# Fitting a minibinder to a helical patch of Mtc_0513

Let's begin with a phenylalanine. It sat on a helix of our target, the archaeal UPF0292 protein Mtc_0513, where side chains from two helices of a 64-residue minibinder gathered around it.

Target sequence: MMDERERLAEIQAILDELASRAAEGAVILVEGRRDKASLEELGVKGNIVMTSQKQLFNLAECVSRQHKDIIILSDWDVRGDEVARSAEAFLKSNCARPDVEIRRRLRLLTQKEIMDVESLYGYMERLKSQCITKQAGTRR

Starting binder: MSEIEKLLDEIKEYGKERGYSEKALEIVEQAEDIFKYFRKVPLSEEDFKKMRRYMERLLARVKQ

Backbone model:
Amino acid sequence: MMDERERLAEIQAILDELASRAAEGAVILVEGRRDKASLEELGVKGNIVMTSQKQLFNLAECVSRQHKDIIILSDWDVRGDEVARSAEAFLKSNCARPDVEIRRRLRLLTQKEIMDVESLYGYMERLKSQCITKQAGTRR
Amino acid sequence: MSEIEKLLDEIKEYGKERGYSEKALEIVEQAEDIFKYFRKVPLSEEDFKKMRRYMERLLARVKQ
Repeated sequence: MMDERERLAEIQAILDELASRAAEGAVILVEGRRDKASLEELGVKGNIVMTSQKQLFNLAECVSRQHKDIIILSDWDVRGDEVARSAEAFLKSNCARPDVEIRRRLRLLTQKEIMDVESLYGYMERLKSQCITKQAGTRR
Repeated sequence: MSEIEKLLDEIKEYGKERGYSEKALEIVEQAEDIFKYFRKVPLSEEDFKKMRRYMERLLARVKQ
């Protein structure tokens, strides 16, 4: 069982990894504009591309021509799982190196509360507030 | 669409013949995911050619 302070720290470590990889040239795939905005508010800068722009096979071909390190951050609901599997398959077929592990790690830490990157900024703010308010809440 | 289904079947048959090694299993899974995606979208003539190309590429890889 993970307390909220540990959860906040682990999510922040993932965001730091994302920011570092994006600064080194990795492309981050998100579903939409609000997901991109959320990541940017969290300090992740770089090439963030929206899967809603075009069909996944065309997007994968476009991105893979210039970039091989691709991080897939579709929503972690049923539809987003399908997007992630499809994007991974198309990117691998185009000789890129898609990463779905960051998404899996974020899902495991957050899925009880949120289902997407769009909500992540607000969730992090709530966790910070809860950790301050609930310092004496831990027991037994 | 029957032509693409035939390619998928071939990919699966070769994967079976390869004893479903990690490589073969991964290729079969990719083919299934790509096939599922193309079934859900409207396909232009150009999109159909791309789907076929993806499947042919995967077939070649599973034969290696």

That residue was target F57, and with target F90 it formed an aromatic patch, covered by binder Y37 and F38 from helix 2 and Y54 from helix 3. Around it lay the target's charged E61, E82, R85 and K92. Every structure and outcome here came from a model, and none was checked by experiment. Each round was compared with the parent sequence, the best design up to that point.

## Round 1: R57L

R57L, in binder helix 3, was computed to be unfavorable. The arginine had hydrogen-bonded to target S93, including its backbone. Leucine's side chain offered no such bonds, which may explain why the variant could not be placed reliably on the target.

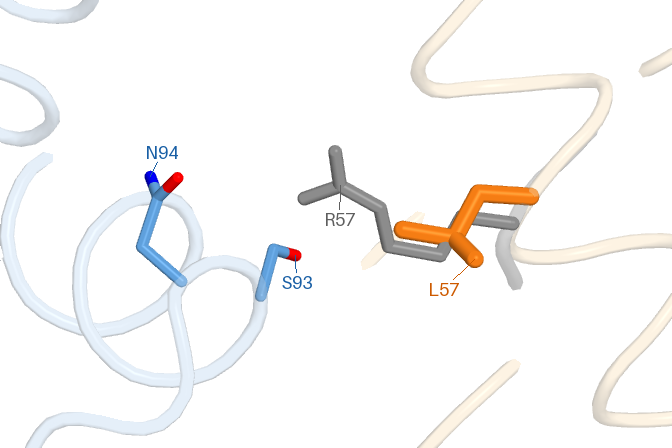
R57L beside target S93 and N94, with the old side chain in gray, the new one in orange and target residues in blue. These views use one predicted model apiece and draw its polar contacts as dashes; the text follows the consensus of the predictions, so the two can differ.

## Round 2: Q30I

The helix 2 replacement Q30I was predicted to stabilize the complex, and it entered the parent sequence. Like glutamine, isoleucine rested against target A89 and K92, while binder Y54 gained packing against target E61. A nonpolar side chain probably better suited the alanine's methyl group and the lysine's hydrocarbon stem.

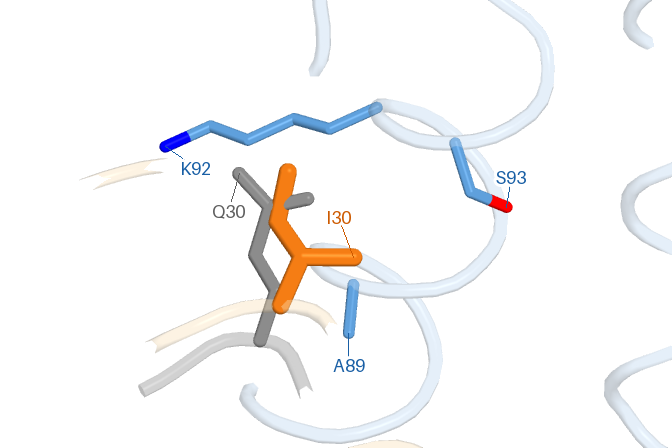
Q30I with target A89, K92 and S93.

## Round 3: R39E

Reversing a helix 2 charge with R39E was computed to be strongly unfavorable. The arginine had made no lasting contact with the target, yet the variant had no dependable binding mode. The contacts did not explain this result.

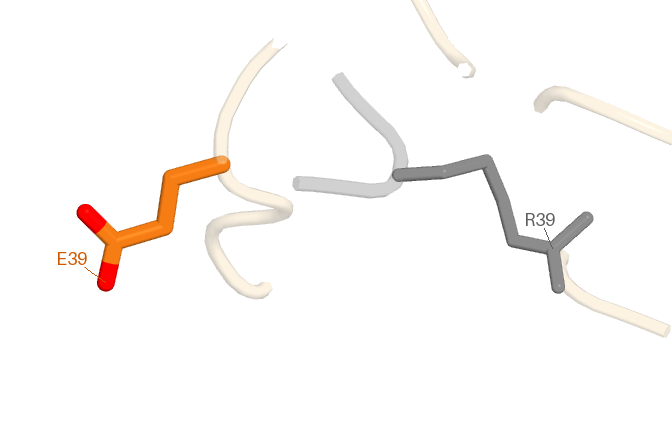
R39E overlaid on the parent's pose, with no target residue near enough to draw.

## Round 4: D47F

D47F, in helix 3, left predicted stability about the same and was not kept. Aspartate had lain against target F57, and phenylalanine reached target Q55 as well. Elsewhere, binder K36 moved away from the like charge of target R85, and binder K50 lost its hydrogen bond to target N58. Gains and losses may have cancelled.

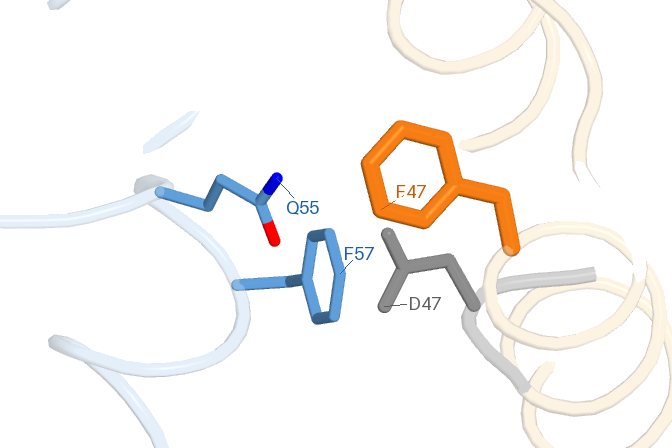
D47F with target Q55 and F57.

## Round 5: I30A

A large destabilization of the complex was predicted for I30A. Isoleucine had covered target A89 and K92, whereas the alanine variant found no well-defined position. A lone methyl group was presumably too short to fill that space.

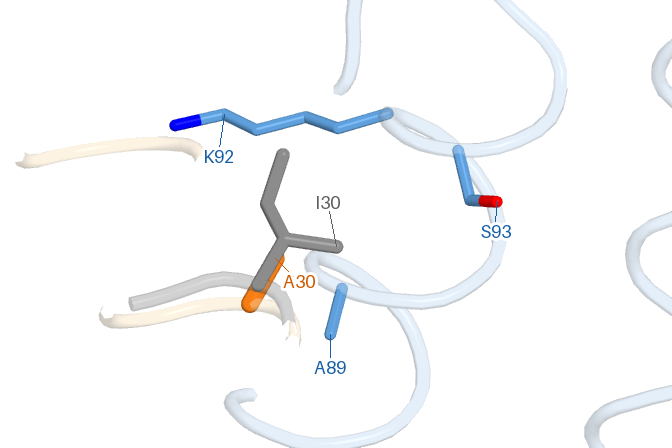
I30A facing target A89, K92 and S93.

## Round 6: D33N and R53A

Together, D33N in helix 2 and R53A in helix 3 were computed to be favorable, and both were carried forward. Binder position 33 only grazed target R85 and A89 before and after, and position 53 had no persistent partner. A few contacts elsewhere disappeared, including the close approach of binder K36 to target R85. Less repulsion might have helped, but neither replacement could be credited alone.

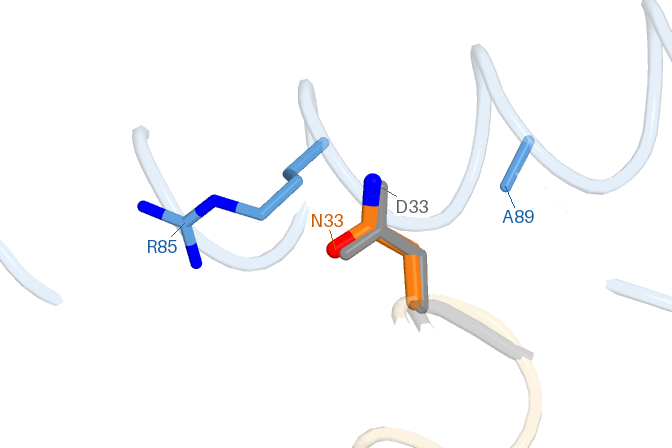
D33N with target R85 and A89.

## Round 7: N33Y and Y37T

The helix 2 pair N33Y and Y37T was predicted to destabilize the complex severely, leaving its arrangement uncertain. Binder N33 had been peripheral, but Y37 had hydrogen-bonded to the backbone of target L56 and nestled among target L56, F57, S86 and F90. Losing that ring was a plausible cause, although the added bulk at position 33 could also have mattered.

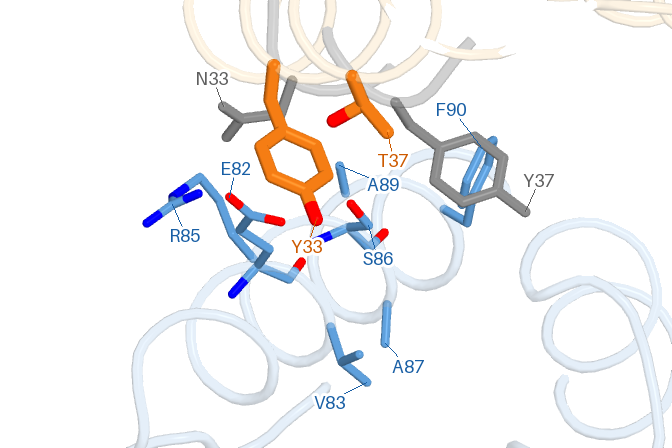
N33Y and Y37T overlaid on the parent's pose, with target residues including E82, R85, S86, A89 and F90.

## Round 8: I34Y and Y54R

Combining I34Y in helix 2 with Y54R in helix 3 was computed to be highly unfavorable. Binder I34 had touched target A89 and F90, while binder Y54 had leaned on target F90 and S93 and hydrogen-bonded to target E61 and N94. No trustworthy pose remained. Crowding at position 34, loss of the ring at position 54, or both could have been responsible.

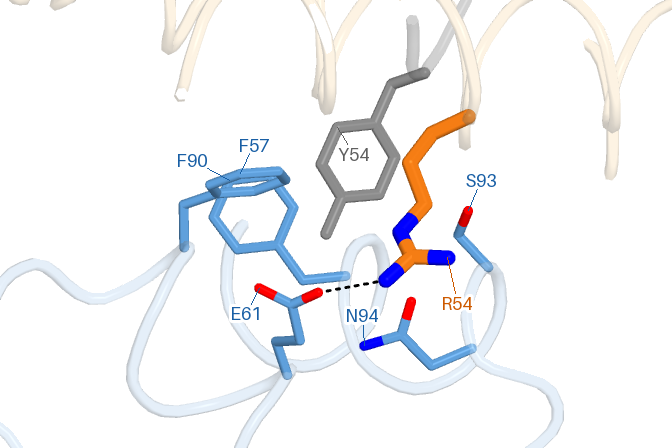
Y54R among target F57, E61, F90, S93 and N94.

## Round 9: F38H

With F38H in helix 2, the complex was predicted to be greatly destabilized. Phenylalanine had met target F57 and F90, but histidine held no consistent contact. Binder L43 and D47 settled against target F57, while binder K50 and Y54 lost their polar links to target E61. The smaller, more polar ring seemed a poor match for this hydrophobic patch.

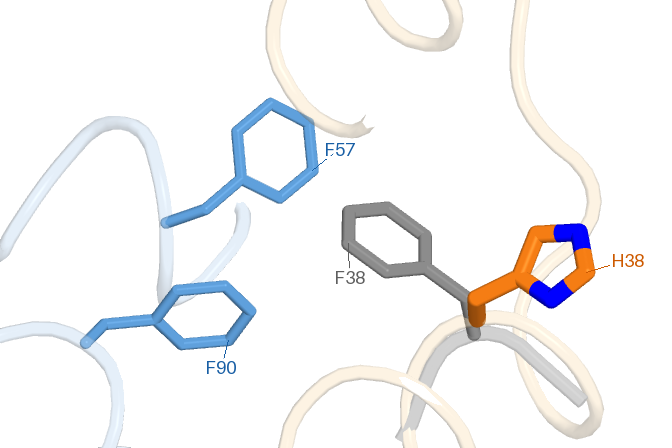
F38H beside target F57 and F90.

## Round 10: I34F

I34F on its own was computed to be very unfavorable. Isoleucine had fitted against target A89 and F90, and with phenylalanine the binder's placement became unreliable. Both aromatic residues tried here appeared in much poorer designs, suggesting a space too tight for a ring.

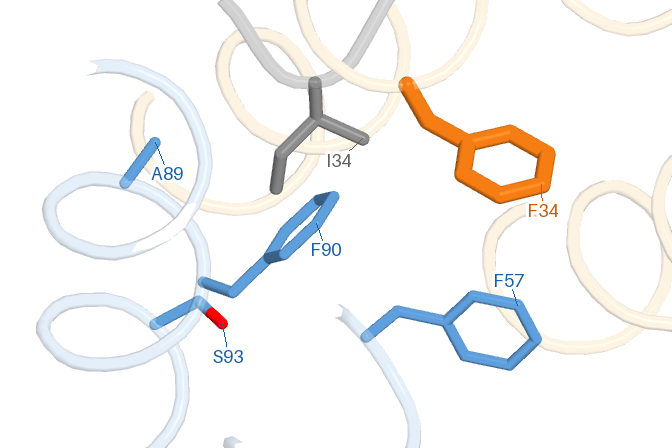
I34F with target F57, A89, F90 and S93.

## Round 11: E10Q

Removing a helix 1 charge with E10Q was computed to be neutral, so the parent sequence stood. Neither side chain engaged the target steadily, and renewed packing of binder D47 against target F57 brought no evident benefit.

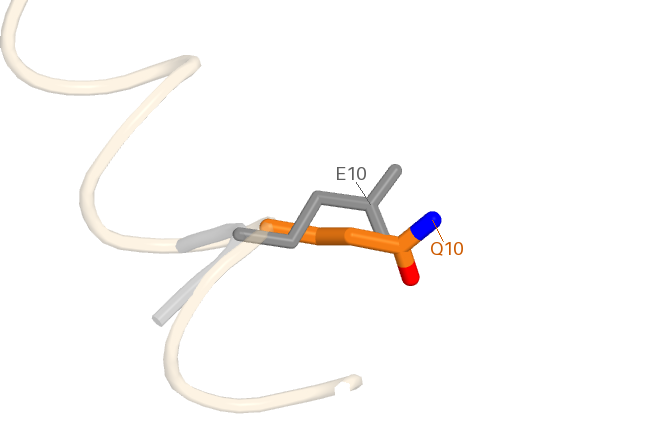
E10Q, with no target residue close enough to show.

## Round 12: D47N

D47N was predicted to stabilize the complex and joined the parent sequence. Both side chains merely brushed target Q55 and F57, so the contacts offered no explanation. An amide may have been easier than a charge to accommodate at this edge, although uncharged phenylalanine had brought no gain in an earlier parent.

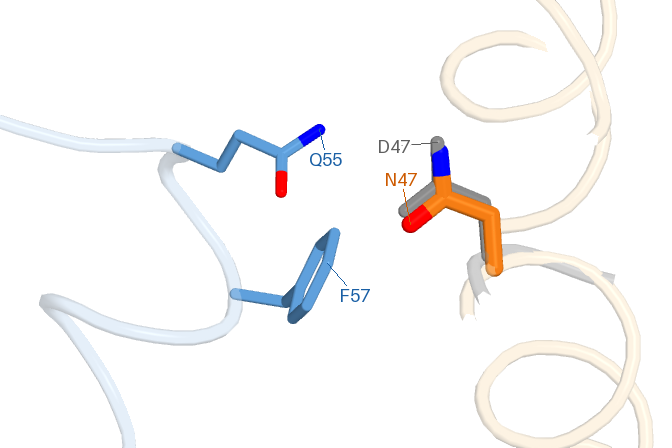
D47N near target Q55 and F57.

## Round 13: K40R

Predicted stability hardly moved with K40R in helix 2, and lysine stayed. Arginine preserved the salt bridge to target E82, added packing against it and hydrogen-bonded to target S86. Apparently either positive side chain supplied what mattered here.

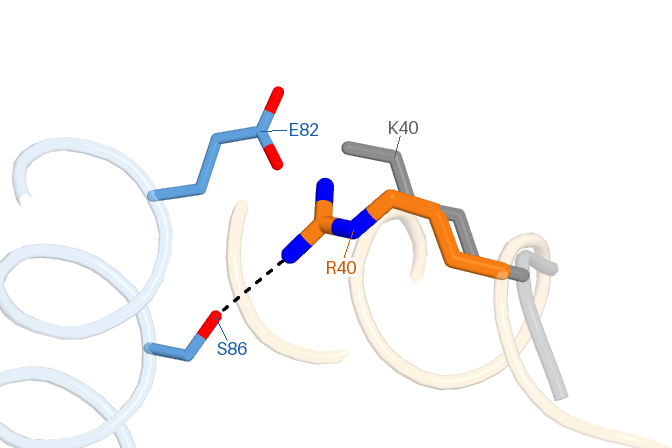
K40R with target E82 and S86.

## Round 14: I30E

I30E was computed to be unfavorable. Glutamate still lay against target A89 and K92 and even formed a salt bridge with that lysine. Other contacts appeared with target Q55 and R85, but binder R61 lost its hydrogen bond to the backbone of target S93. Considered alongside glutamine and alanine, this suggested that position 30 benefited more from nonpolar bulk than from a complementary charge.

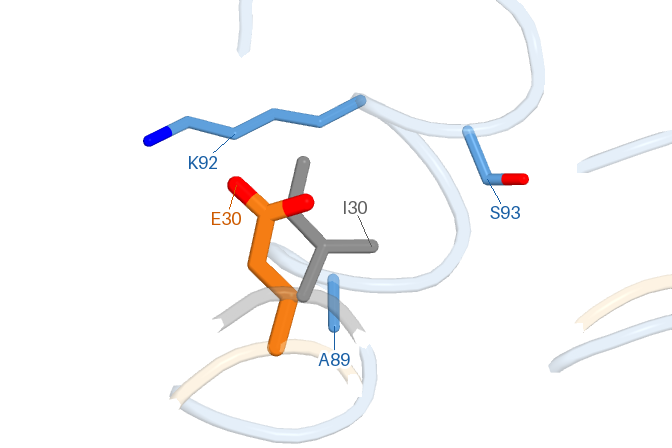
I30E beside target A89, K92 and S93.

## Round 15: E26G and L58Y

E26G in helix 2 with L58Y in helix 3 was predicted to destabilize the complex sharply. Glycine gave up the salt bridge to target K92. Tyrosine packed against and hydrogen-bonded to target S93, which leucine had scarcely reached, but binder R61 lost its bond to that serine's backbone. The lost bonds or glycine's tendency to loosen helices could have contributed; the two replacements were never separated.

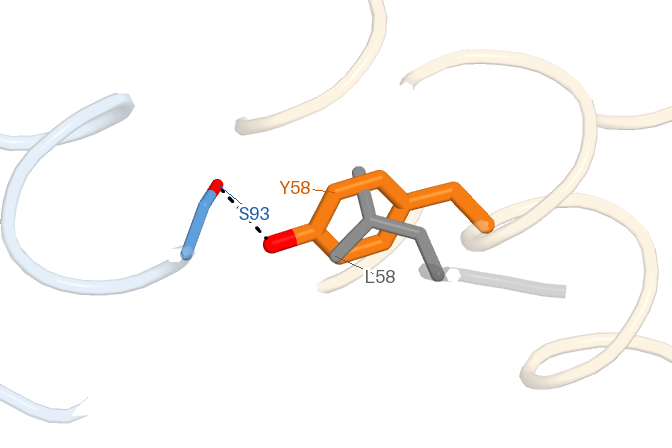
L58Y with target S93.

## Round 16: P42G

The loop replacement P42G made no appreciable difference to computed stability and was set aside. Neither proline nor glycine kept contact with the target, and the link between helices 2 and 3 seemed to tolerate a more flexible residue.

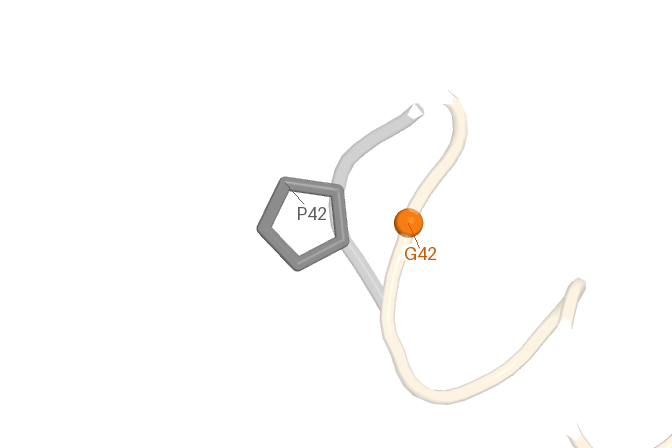
P42G, with no target residue within drawing range.

## Round 17: K40R and P42G

Pairing K40R with P42G was computed to be essentially neutral, and neither was retained. Arginine kept the salt bridge to target E82 and rested against it, while the loop residue remained disengaged. Two individually neutral replacements showed no sign of cooperating.

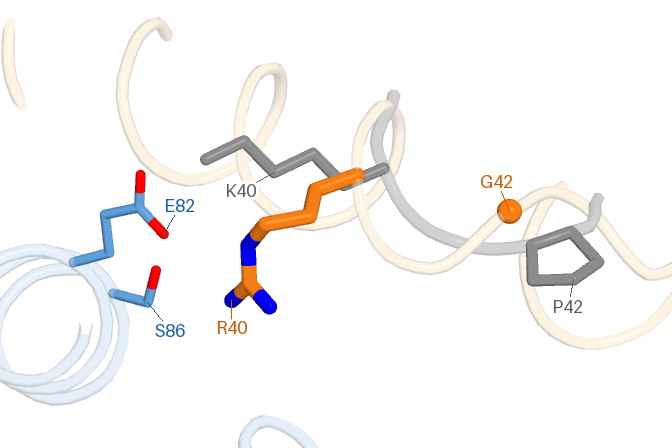
K40R and P42G with target E82 and S86.

## Round 18: R52K

For R52K in helix 3, the prediction was about level with the parent sequence, which was kept. The replacement conserved the positive charge at a position where neither residue had a regular target partner.

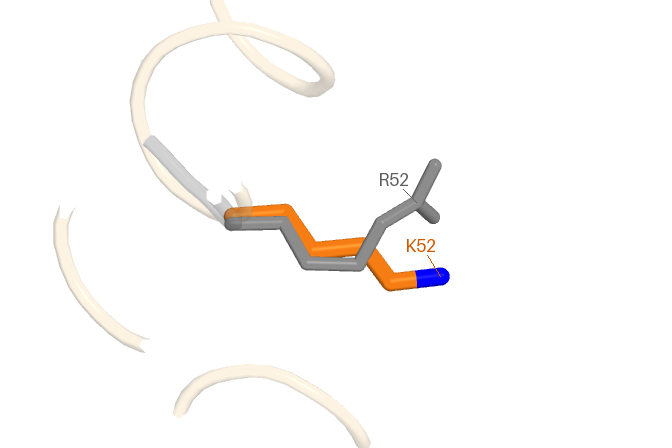
R52K, with no target residue near enough to appear.

## Round 19: D9L and K40R

D9L in helix 1, together with K40R, was predicted neither to stabilize nor to destabilize the complex appreciably, and the pair was not adopted. Binder position 9 stayed out of the interface. Arginine again supplemented the salt bridge to target E82 with packing and a hydrogen bond to target S86, without a computed advantage.

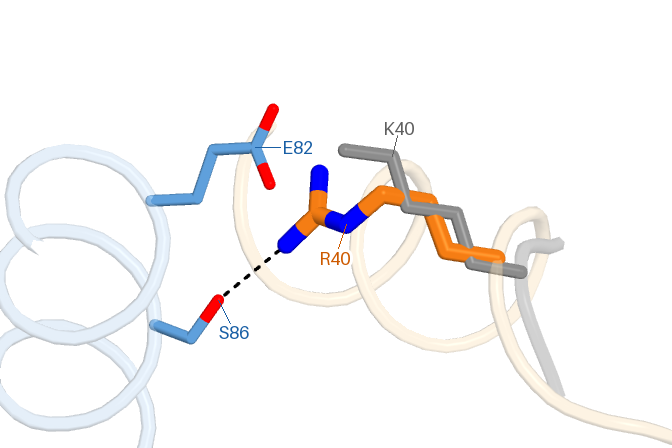
K40R beside target E82 and S86.

## The resulting design: Q30I, D33N, D47N and R53A

The best design overall came from round 12. It carried Q30I, D33N, D47N and R53A, was computed to be far more favorable than the start, and had a confidently modelled interface.

Final binder: MSEIEKLLDEIKEYGKERGYSEKALEIVEIAENIFKYFRKVPLSEENFKKMRAYMERLLARVKQ

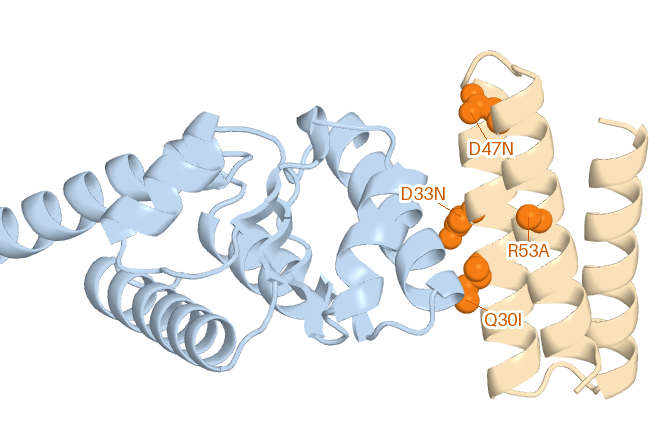
The whole final complex, with the target in pale blue, the binder in pale orange and side chains that differ from the start as orange spheres.

So what did this target want from a binder? The predictions favored an aromatic center over target F57 and F90, supplied by binder Y37, F38 and Y54. The tyrosines also provided hydrogen bonds, Y37 to the backbone of target L56 and Y54 to target E61 and N94. The evidence was most direct for F38, since those tyrosines were replaced only alongside other residues. Next to target A89, the predictions favored isoleucine at binder positions 30 and 34.

Around that center, the favored design kept salt bridges from binder E26, K40 and K50 to target K92, E82 and E61, respectively, with arginine serving about equally well at position 40. Binder R61 reached the backbone of target S93, and asparagine was preferred to aspartate at binder position 47.

The predictions argued against shrinking binder position 30 or making it acidic, putting a ring at 34, and placing histidine at 38, glutamate at 39 or leucine at 57. They also disfavored E26G combined with L58Y. Extra contacts at the rim often brought no computed gain; what the predictions favored was an intact aromatic center flanked by nonpolar side chains of a suitable size.